# A minibinder against a Holdemanella biformis lysozyme family protein

The target, a lysozyme family protein: MHAIEYDIKDQVSLLQAIMMQESGGKGNDPMQAGESGYNTKFPRVPNGITEPEYSIDVGTHTFSDCDKKANVKDLSDTEHIYLALQEYNYESGYIDWTISNFGGYSKYNAQHFSDMKKQELNVSGYGDPSYVDHVMRYVGITFRGGTNPNFNNMEAWITKNPYAKTGLYGQCTWFA

The starting binder, 63 residues long: MFEGLPRRTRRIYIIARRILAGKEVSEEEIERIIRYLREKEGLILSENEEAFVEDYVRRRMRR

Predicted structure:
């Protein structure tokens, strides 16, 4: 757990942080996007995607829906980015519930949502209520491609992928 | 039973089920599953995720 709040430098830094939390940035499905509805190329099962670049494309697309639903304005809009991150981990329902009951993201309401879902599903664990903290600890770290070959693929992704060209939020200011 | 779980919790469930398949299940399996998830899958487990594993193993012990 880091006590220091990190600024998000660019959208690649945020995506790399998500990949670190999801998979350690490793393997064929670094965004863990196999079950996404945007996966039209591979089986929609855990680790079904076997091409890292495609995982990044699909995972970024999936996360962009969370950003839009959370009404994220730009990379400085950390409160809404946190809401989107937590929704990405829980997959559905958290943003709407949180806005209706609390008005915005907090660690308290992320935990509360998980507790509610645990009771509803009769399980002892639901997602990661500390997902935002777990992702954000990677945002201030510079990653080298030697130990995470998929991060070398981010350069290729930036030059080829429409989400890199238009950004997560569809604004020119997000191309940096 | 686990429909509605987020993908990561479902991944943990699938792995735990596979490790326990065909075994007589005891509480020693809790630590083994958690160690496997950390060391082989590279996961940083939350308290909820550890509790999920503990509860699943204990349910399997009750048959």
């Amino acid at each position: 757990m880091h006590a220091i709040e990190y600024d998000i430098k660019d959208q690649v830094s945020l995506l790399q942080a998500i990949m670190m939390q999801e998979s350690g940035g490793k393997g064929n499905d670094p965004m863990q996007a196999g079950e996404s509805g945007y996966n039209t190329k591979f089986p929609r099962v855990p680790n079904g995607i076997t091409e890292p670049e495609y995982s990044i494309d699909v995972g970024t697309h999936t996360f962009s829906d969370c950003d839009k639903k959370a009404n994220v304005k730009d990379l400085s809009d950390t409160e809404h980015i946190y809401l989107a991150l937590q929704e990405y981990n829980y997959e559905s329902g958290y943003i709407d519930w949180t806005i209706s009951n609390f008005g915005g993201y907090s660690k308290y309401n992320a935990q509360h949502f998980s507790d509610m879902k645990k009771q509803e599903l009769n399980v002892s664990g639901y997602g990661d209520p500390s997902y935002v903290d777990h992702v954000m600890r990677y945002v201030g770290i510079t990653f080298r491609g030697g130990t995470n070959p998929n991060f070398n693929n981010m350069e290729a992704w930036i030059t080829k992928n429409p989400y890199a060209k238009t950004g997560l939020y569809g604004q020119c200011t997000w191309f940096a | 039973m686990f429909e509605g779980l987020p993908r990561r919790t479902r991944r943990i469930y699938i792995i735990a089920r596979r490790i326990l398949a065909g075994k007589e299940v005891s509480e020693e399996e809790i630590e083994r599953i958690i160690r496997y998830l950390r060391e082989k899958e590279g996961l940083i487990l939350s308290e909820n995720e550890e509790a999920f594993v503990e509860d699943y193993v204990r349910r399997r012990m009750r048959r």

The target site includes the acidic E22, E35 and E91, the aromatic Y88 and Y90, and a loop running from N122 to P129. The binder meets it mainly through its opening loop and its first and third helices. All structures and binding outcomes here come from computation, not measurement.

Each candidate is made from the best design so far, the incumbent, and is compared with it. Substitutions carry forward only when a candidate becomes the incumbent.

## The binder's loops and neighbouring helices

Binder P6 rests against the target's Y90, E91 and Y126, while E49 grazes target G127. Is the binder improved by P6T+E49I? It appears not; predicted binding worsens greatly. No reliable bound arrangement emerges, and neither substitution can be blamed alone.

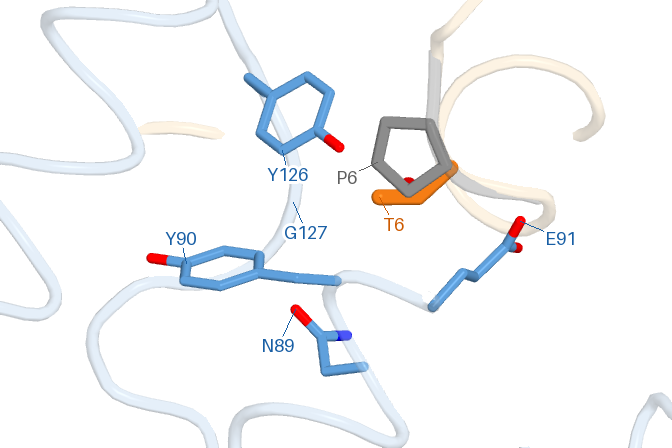
P6T near target Y90, E91 and Y126, with the old side chain gray, the new one orange and target residues blue. These views use one predicted model apiece and draw its polar contacts as dashes; the discussion ignores those that don't recur across predictions.

Besides P6, the binder uses N48 to hydrogen-bond with target S114 and K118 and touch P129, A51 to brush target S124, and R59 to bond with target N122's backbone. Does P6H+N48T+A51W+R59Y strengthen binding? No, modelled binding gets much weaker. The binder's placement becomes uncertain, perhaps through added bulk and lost hydrogen bonds.

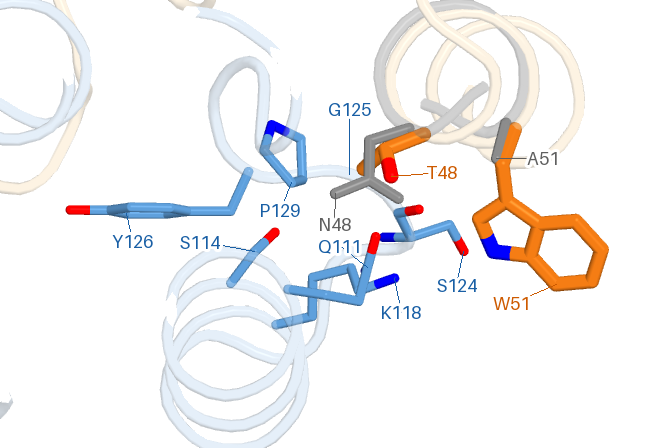
N48T and A51W, overlaid on the incumbent's pose, near target S114, K118 and S124.

Binder I44 skims target Q21, R137 and Y138, and S46 lies against target D128. If I44L+S46D were the only difference, would binding remain the same? No, it is predicted to fall sharply. The complex is unresolved, though repulsion between the new aspartate and target D128 is plausible.

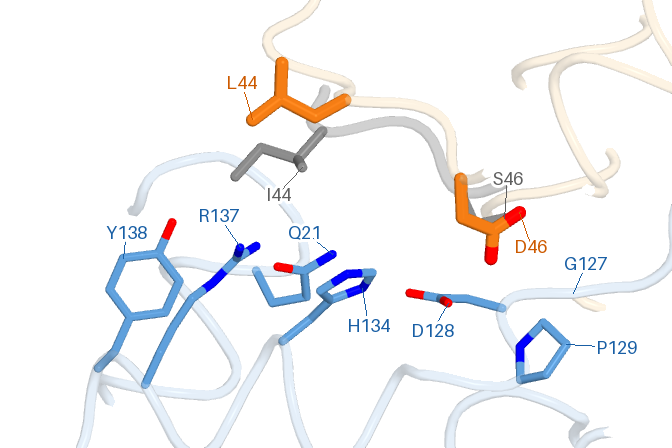
I44L+S46D, overlaid on the incumbent's pose, near target Q21 and D128.

Binder F2 and F52 both touch target V123, with F52 also meeting G125. Binder R8 bonds to target Q21's backbone, and R10 forms salt bridges with target E35 and E91. Does F2Y+R8L+R10N+F52W improve the binder? Apparently not; computed binding is far worse. No dependable pose remains, possibly because the acidic site loses arginine partners.

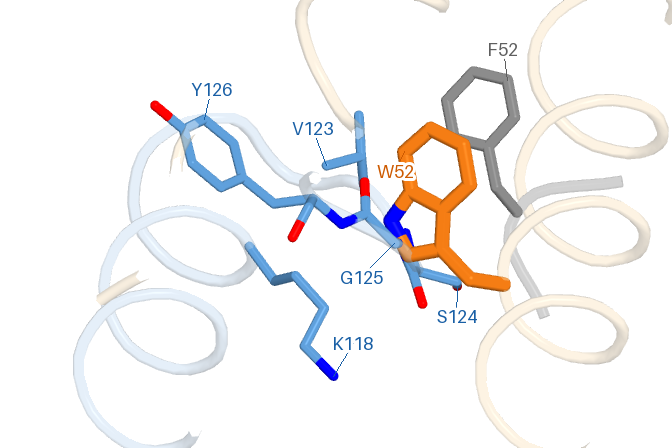
F52W, overlaid on the incumbent's pose, near target V123 and G125.

Binder R7 pairs with target E22 and E91 and bonds to the backbones of Q32 and Y88, while F2 leans on target V123. Does F2V+R7Q strengthen binding? No, predicted binding weakens. The new contacts are uncertain; glutamine cannot form salt bridges, but the smaller valine may also matter.

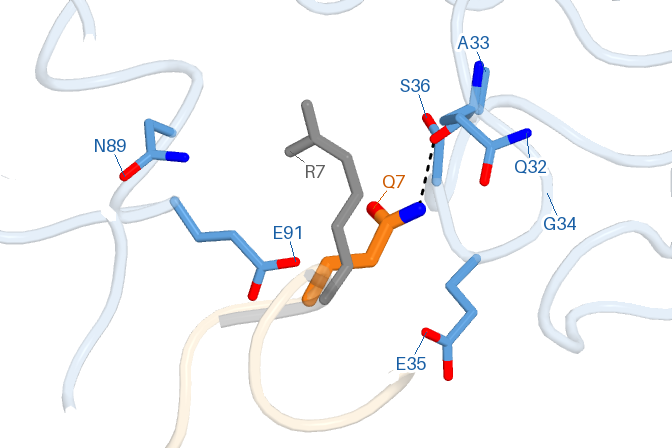
R7Q near target Q32, E35 and E91.

Binder L43 barely reaches target E22, and N48 hydrogen-bonds with target S114 and K118. Would binding stay the same with L43M+N48E? No, it is predicted to increase, and this candidate becomes the incumbent. M43 makes no lasting contact, while E48 forms a salt bridge with target K118, bonds to Q111 and still touches P129. The charge pairing may outweigh repulsion from nearby target D115, although neither substitution is tested alone.

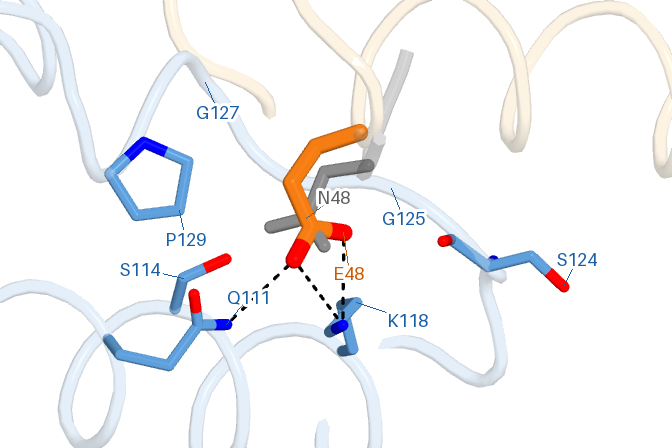
N48E near target Q111, K118 and P129.

## Around the target's Q21, Q32 and P46

Binder R11, in the first helix, hydrogen-bonds with target Q32 and lies against Q32 and P46. Is the binder improved by R11T? It appears not; modelled binding worsens. T11 bonds to target E35 and still touches P46, but is probably too short to reach Q32.

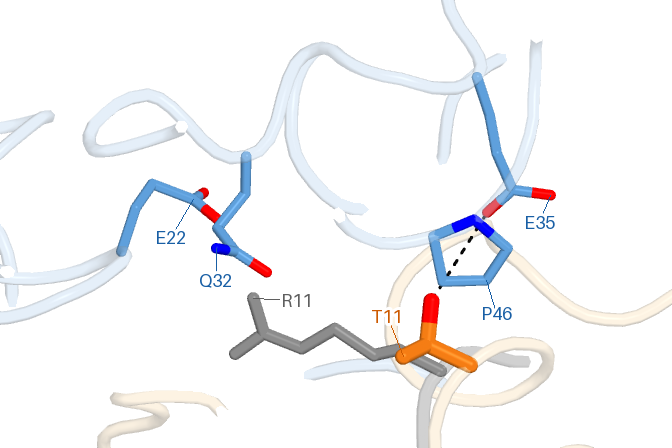
R11T near target Q32, E35 and P46.

Binder I44, in a loop, only skims target M20, Q21, R137 and Y138. Does I44N strengthen binding? Yes, predicted binding is stronger, and I44N is carried forward. N44 just grazes target Q21, and binder R59 stops packing against target N122, so the contacts do not explain the gain. A polar side chain may simply suit this fairly polar edge.

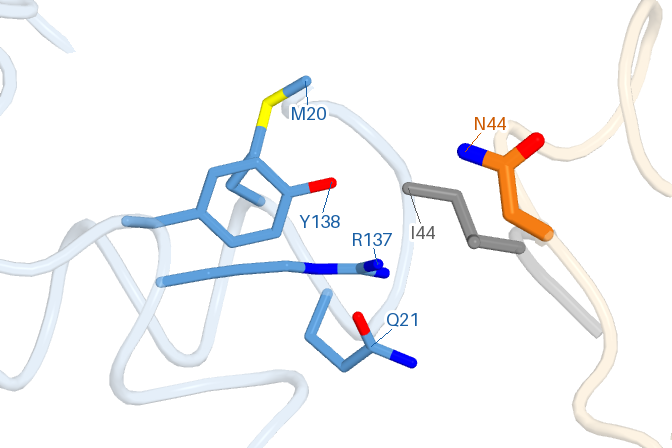
I44N near target Q21, R137 and Y138.

Binder L5 packs against target V123, which M1 grazes; R10 pairs with target E35 and E91; and E39 brushes target K26. Would M1F+L5E+R10E+E39S leave binding unchanged? No, a large decrease is predicted. The binder cannot be placed reliably, perhaps because glutamates now face both acids and a hydrophobic patch.

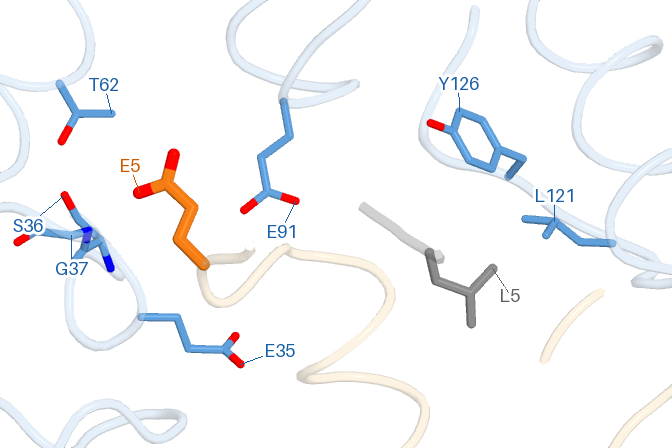
L5E, overlaid on the incumbent's pose, with target E91, L121 and Y126.

Binder R11 contacts target Q32, P46 and the E22 backbone, while E48 pairs with target K118. Is R11I+E48K an improvement? It appears not; computed binding drops steeply. No convincing complex forms. Isoleucine's side chain cannot hydrogen-bond and lysine would face another positive charge, so either could contribute.

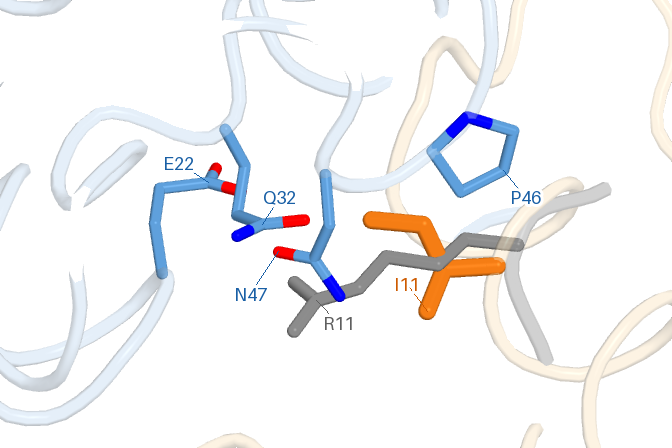
R11I, overlaid on the incumbent's pose, near target E22, Q32 and P46.

Further along the first helix, binder I14 sits against target P46. Does I14E strengthen binding? No, it is expected to weaken it. E14 holds no steady contact, and the binder also loses F52's packing with target V123 and R59's bond to target N122. The proline ring probably prefers a hydrophobic neighbour.

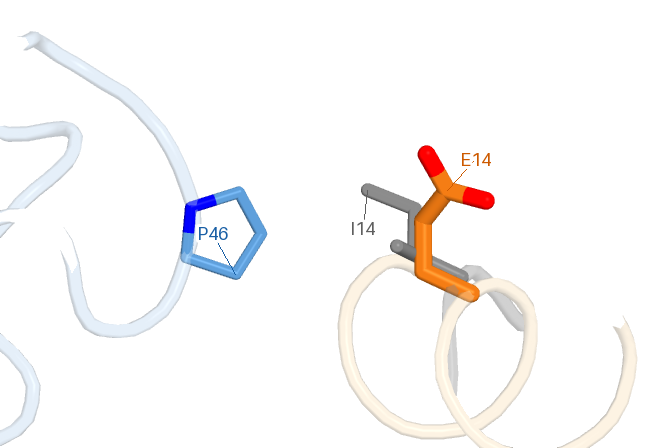
I14E beside target P46.

## The target's N122 to P129 loop and its surroundings

Binder G4 grazes target L121 and Y126, while E48 engages target Q111, K118 and P129. If G4L+E48T were the only difference, would binding hold steady? No, modelled binding decreases. L4 and binder M1 now pack against target L121, but T48 keeps only the P129 contact. Losing the K118 salt bridge may outweigh the added packing, though other contacts shift too.

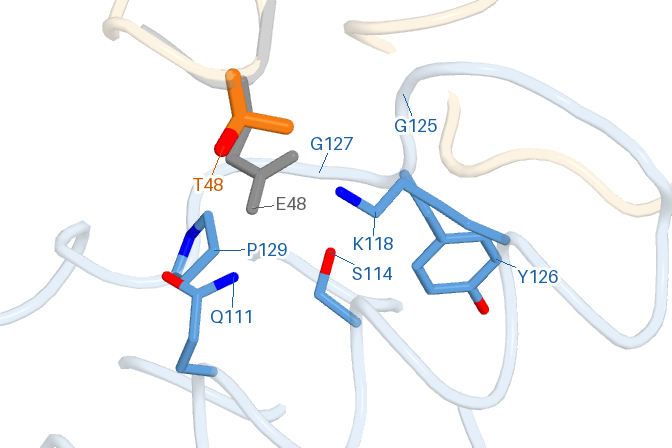
E48T near target Q111, K118 and P129.

Binder R8 hydrogen-bonds to the backbone of target Q21. Is the binder improved by R8M? It appears not; predicted binding is far worse, with no trustworthy pose. Methionine keeps much of arginine's length, which suggests that the charged, hydrogen-bonding tip is what matters.

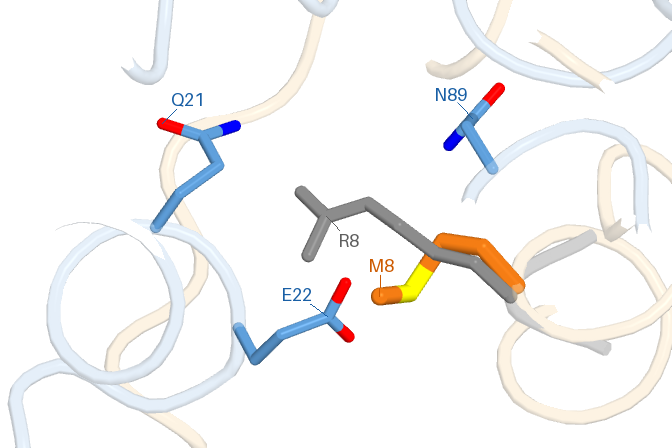
R8M, overlaid on the incumbent's pose, near target Q21 and E22.

Binder P6, just before the first helix, nestles against target Y90 and Y126. Does P6S strengthen binding? No, computed binding gets much weaker. S6 touches both tyrosines and some contacts appear elsewhere, although binder L5 leaves target V123. The contacts hardly explain so large a loss; proline's rigidity may help position the loop and helix.

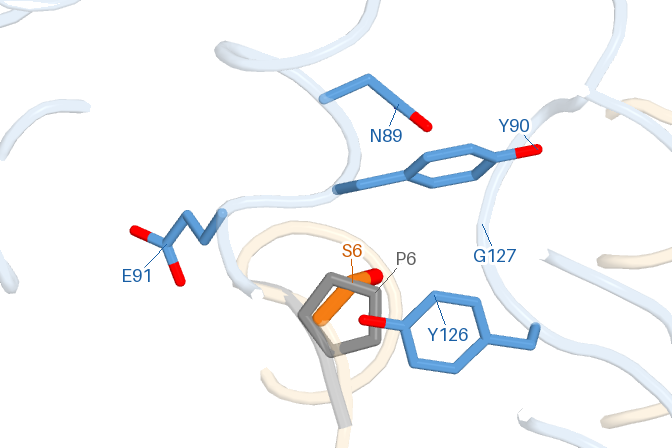
P6S near target Y90 and Y126.

Binder F52, in the third helix, covers target V123 and G125. Would binding remain the same with F52L alone? No, it is predicted to decrease. L52 reaches only G125, and binder R59 loses its bond to target N122, although N44 gains bonds to target Q21 and Y138. The smaller side chain may seat this helix less well.

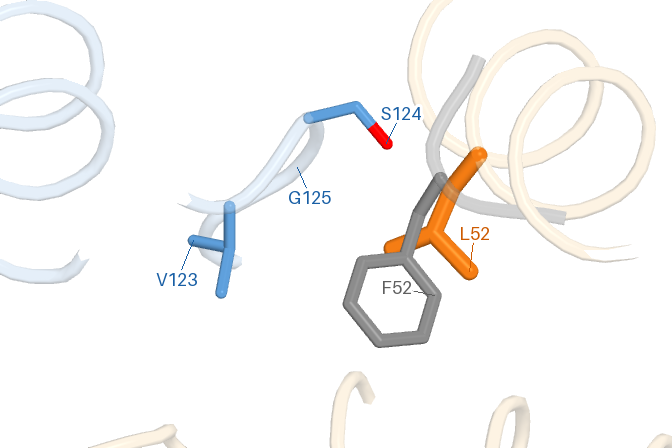
F52L near target V123 and G125.

Binder R8 bonds to target Q21, and R11 to target E22 and Q32; E49 lies near the like-charged target D128, and A51 brushes target S124. Does R8H+R11P+E49L+A51Q improve the binder? Apparently not; modelled binding worsens greatly. The pose is unreliable, plausibly because arginine contacts disappear and proline disrupts the first helix.

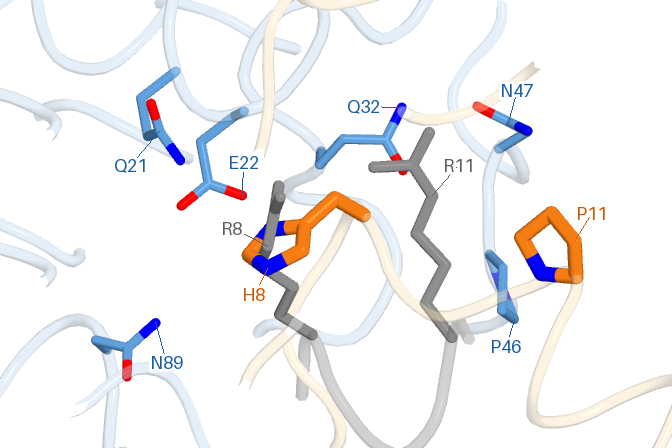
R8H and R11P, overlaid on the incumbent's pose, near target Q21, E22 and Q32.

Binder S46 lightly touches target G127, D128 and H134, while E48 reaches target Q111 and K118. Does S46E+E48D strengthen binding? No, predicted binding is much weaker. No firm placement results; E46 might be repelled by target D128, and the shorter D48 might miss its partners.

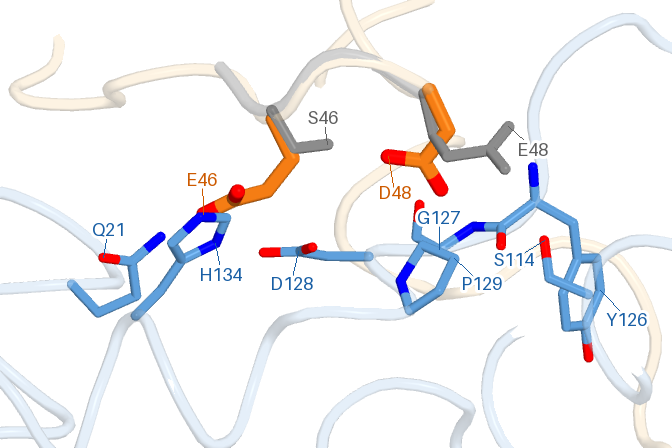
S46E+E48D, overlaid on the incumbent's pose, near target S114, D128 and P129.

Binder T9 bonds to target G127's backbone and S46 skims the same loop, while L37 and R63 have no stable target contact. Would T9H+L37V+S46G+R63Q leave binding unchanged? No, computed binding increases, making this candidate the incumbent. H9 keeps the bond and adds packing against target Y126, G46 grazes target D128 and H134, and V37 and Q63 still lack steady contacts.

Elsewhere, binder R8 gains a salt bridge with target E22 and N44 bonds to target Q21 and Y138, while F52 loses its packing. The histidine ring and a more flexible loop may both help, but the credit cannot be divided.

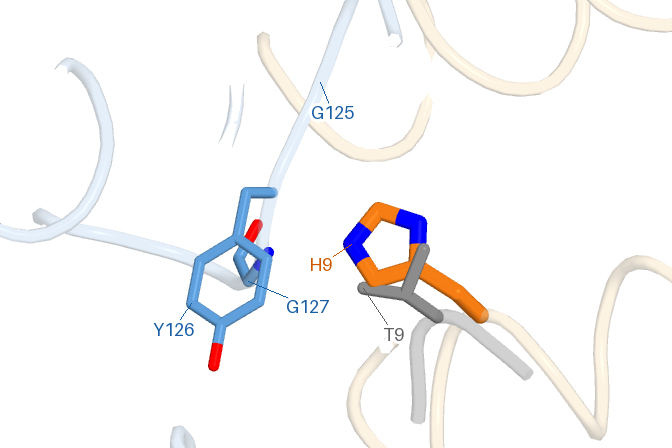
T9H near target Y126 and G127.

Binder R11 still bonds to target Q32 and the E22 backbone, and lies against Q32 and P46. Is the binder improved by R11K? It appears not; predicted binding is about the same, so the incumbent stays. K11 keeps the Q32 and P46 contacts but not the E22 bond, and binder R7 stops packing against target E91. A long, positive side chain seems sufficient here.

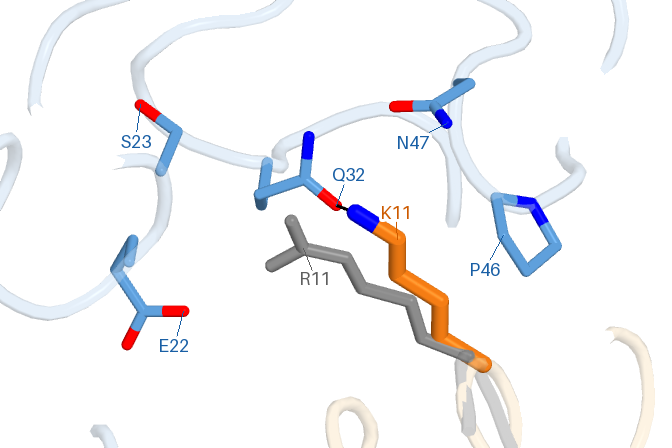
R11K near target E22, Q32 and P46.

## The whole interface

The best design carries T9H+L37V+L43M+I44N+S46G+N48E+R63Q. It is predicted to bind far better than the start, with a confidently modelled interface.

Its sequence: MFEGLPRRHRRIYIIARRILAGKEVSEEEIERIIRYVREKEGMNLGEEEEAFVEDYVRRRMRQ

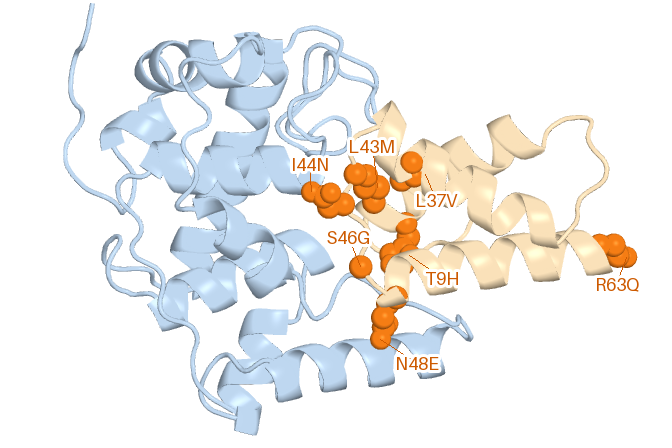
The final complex, with the target pale blue, the binder pale orange and side chains that differ from the start as orange spheres.

The predictions favor a positively charged first helix, with binder R7, R8 and R10 facing the target's E22, E35 and E91; of these, only R8 is tested alone. Position 11 accepts arginine or lysine to reach target Q32. Nonpolar packing flanks these charges, with binder L5 and the rigid P6 against target Y126, and I14 against target P46. Binder H9 also meets Y126, though its own contribution is unknown.

Further along the binder, the predictions favor asparagine over isoleucine at 44, phenylalanine over leucine at 52, and designs with glutamate at 48 facing target K118. Binder D55 and R59 add hydrogen bonds to target S124 and N122. The predictions disfavor removing the first helix's positive charges, replacing P6 or making position 14 acidic. Less certainly, since the evidence comes from combined substitutions, they disfavor an acid at 46 beside target D128 and a short or positive side chain at 48.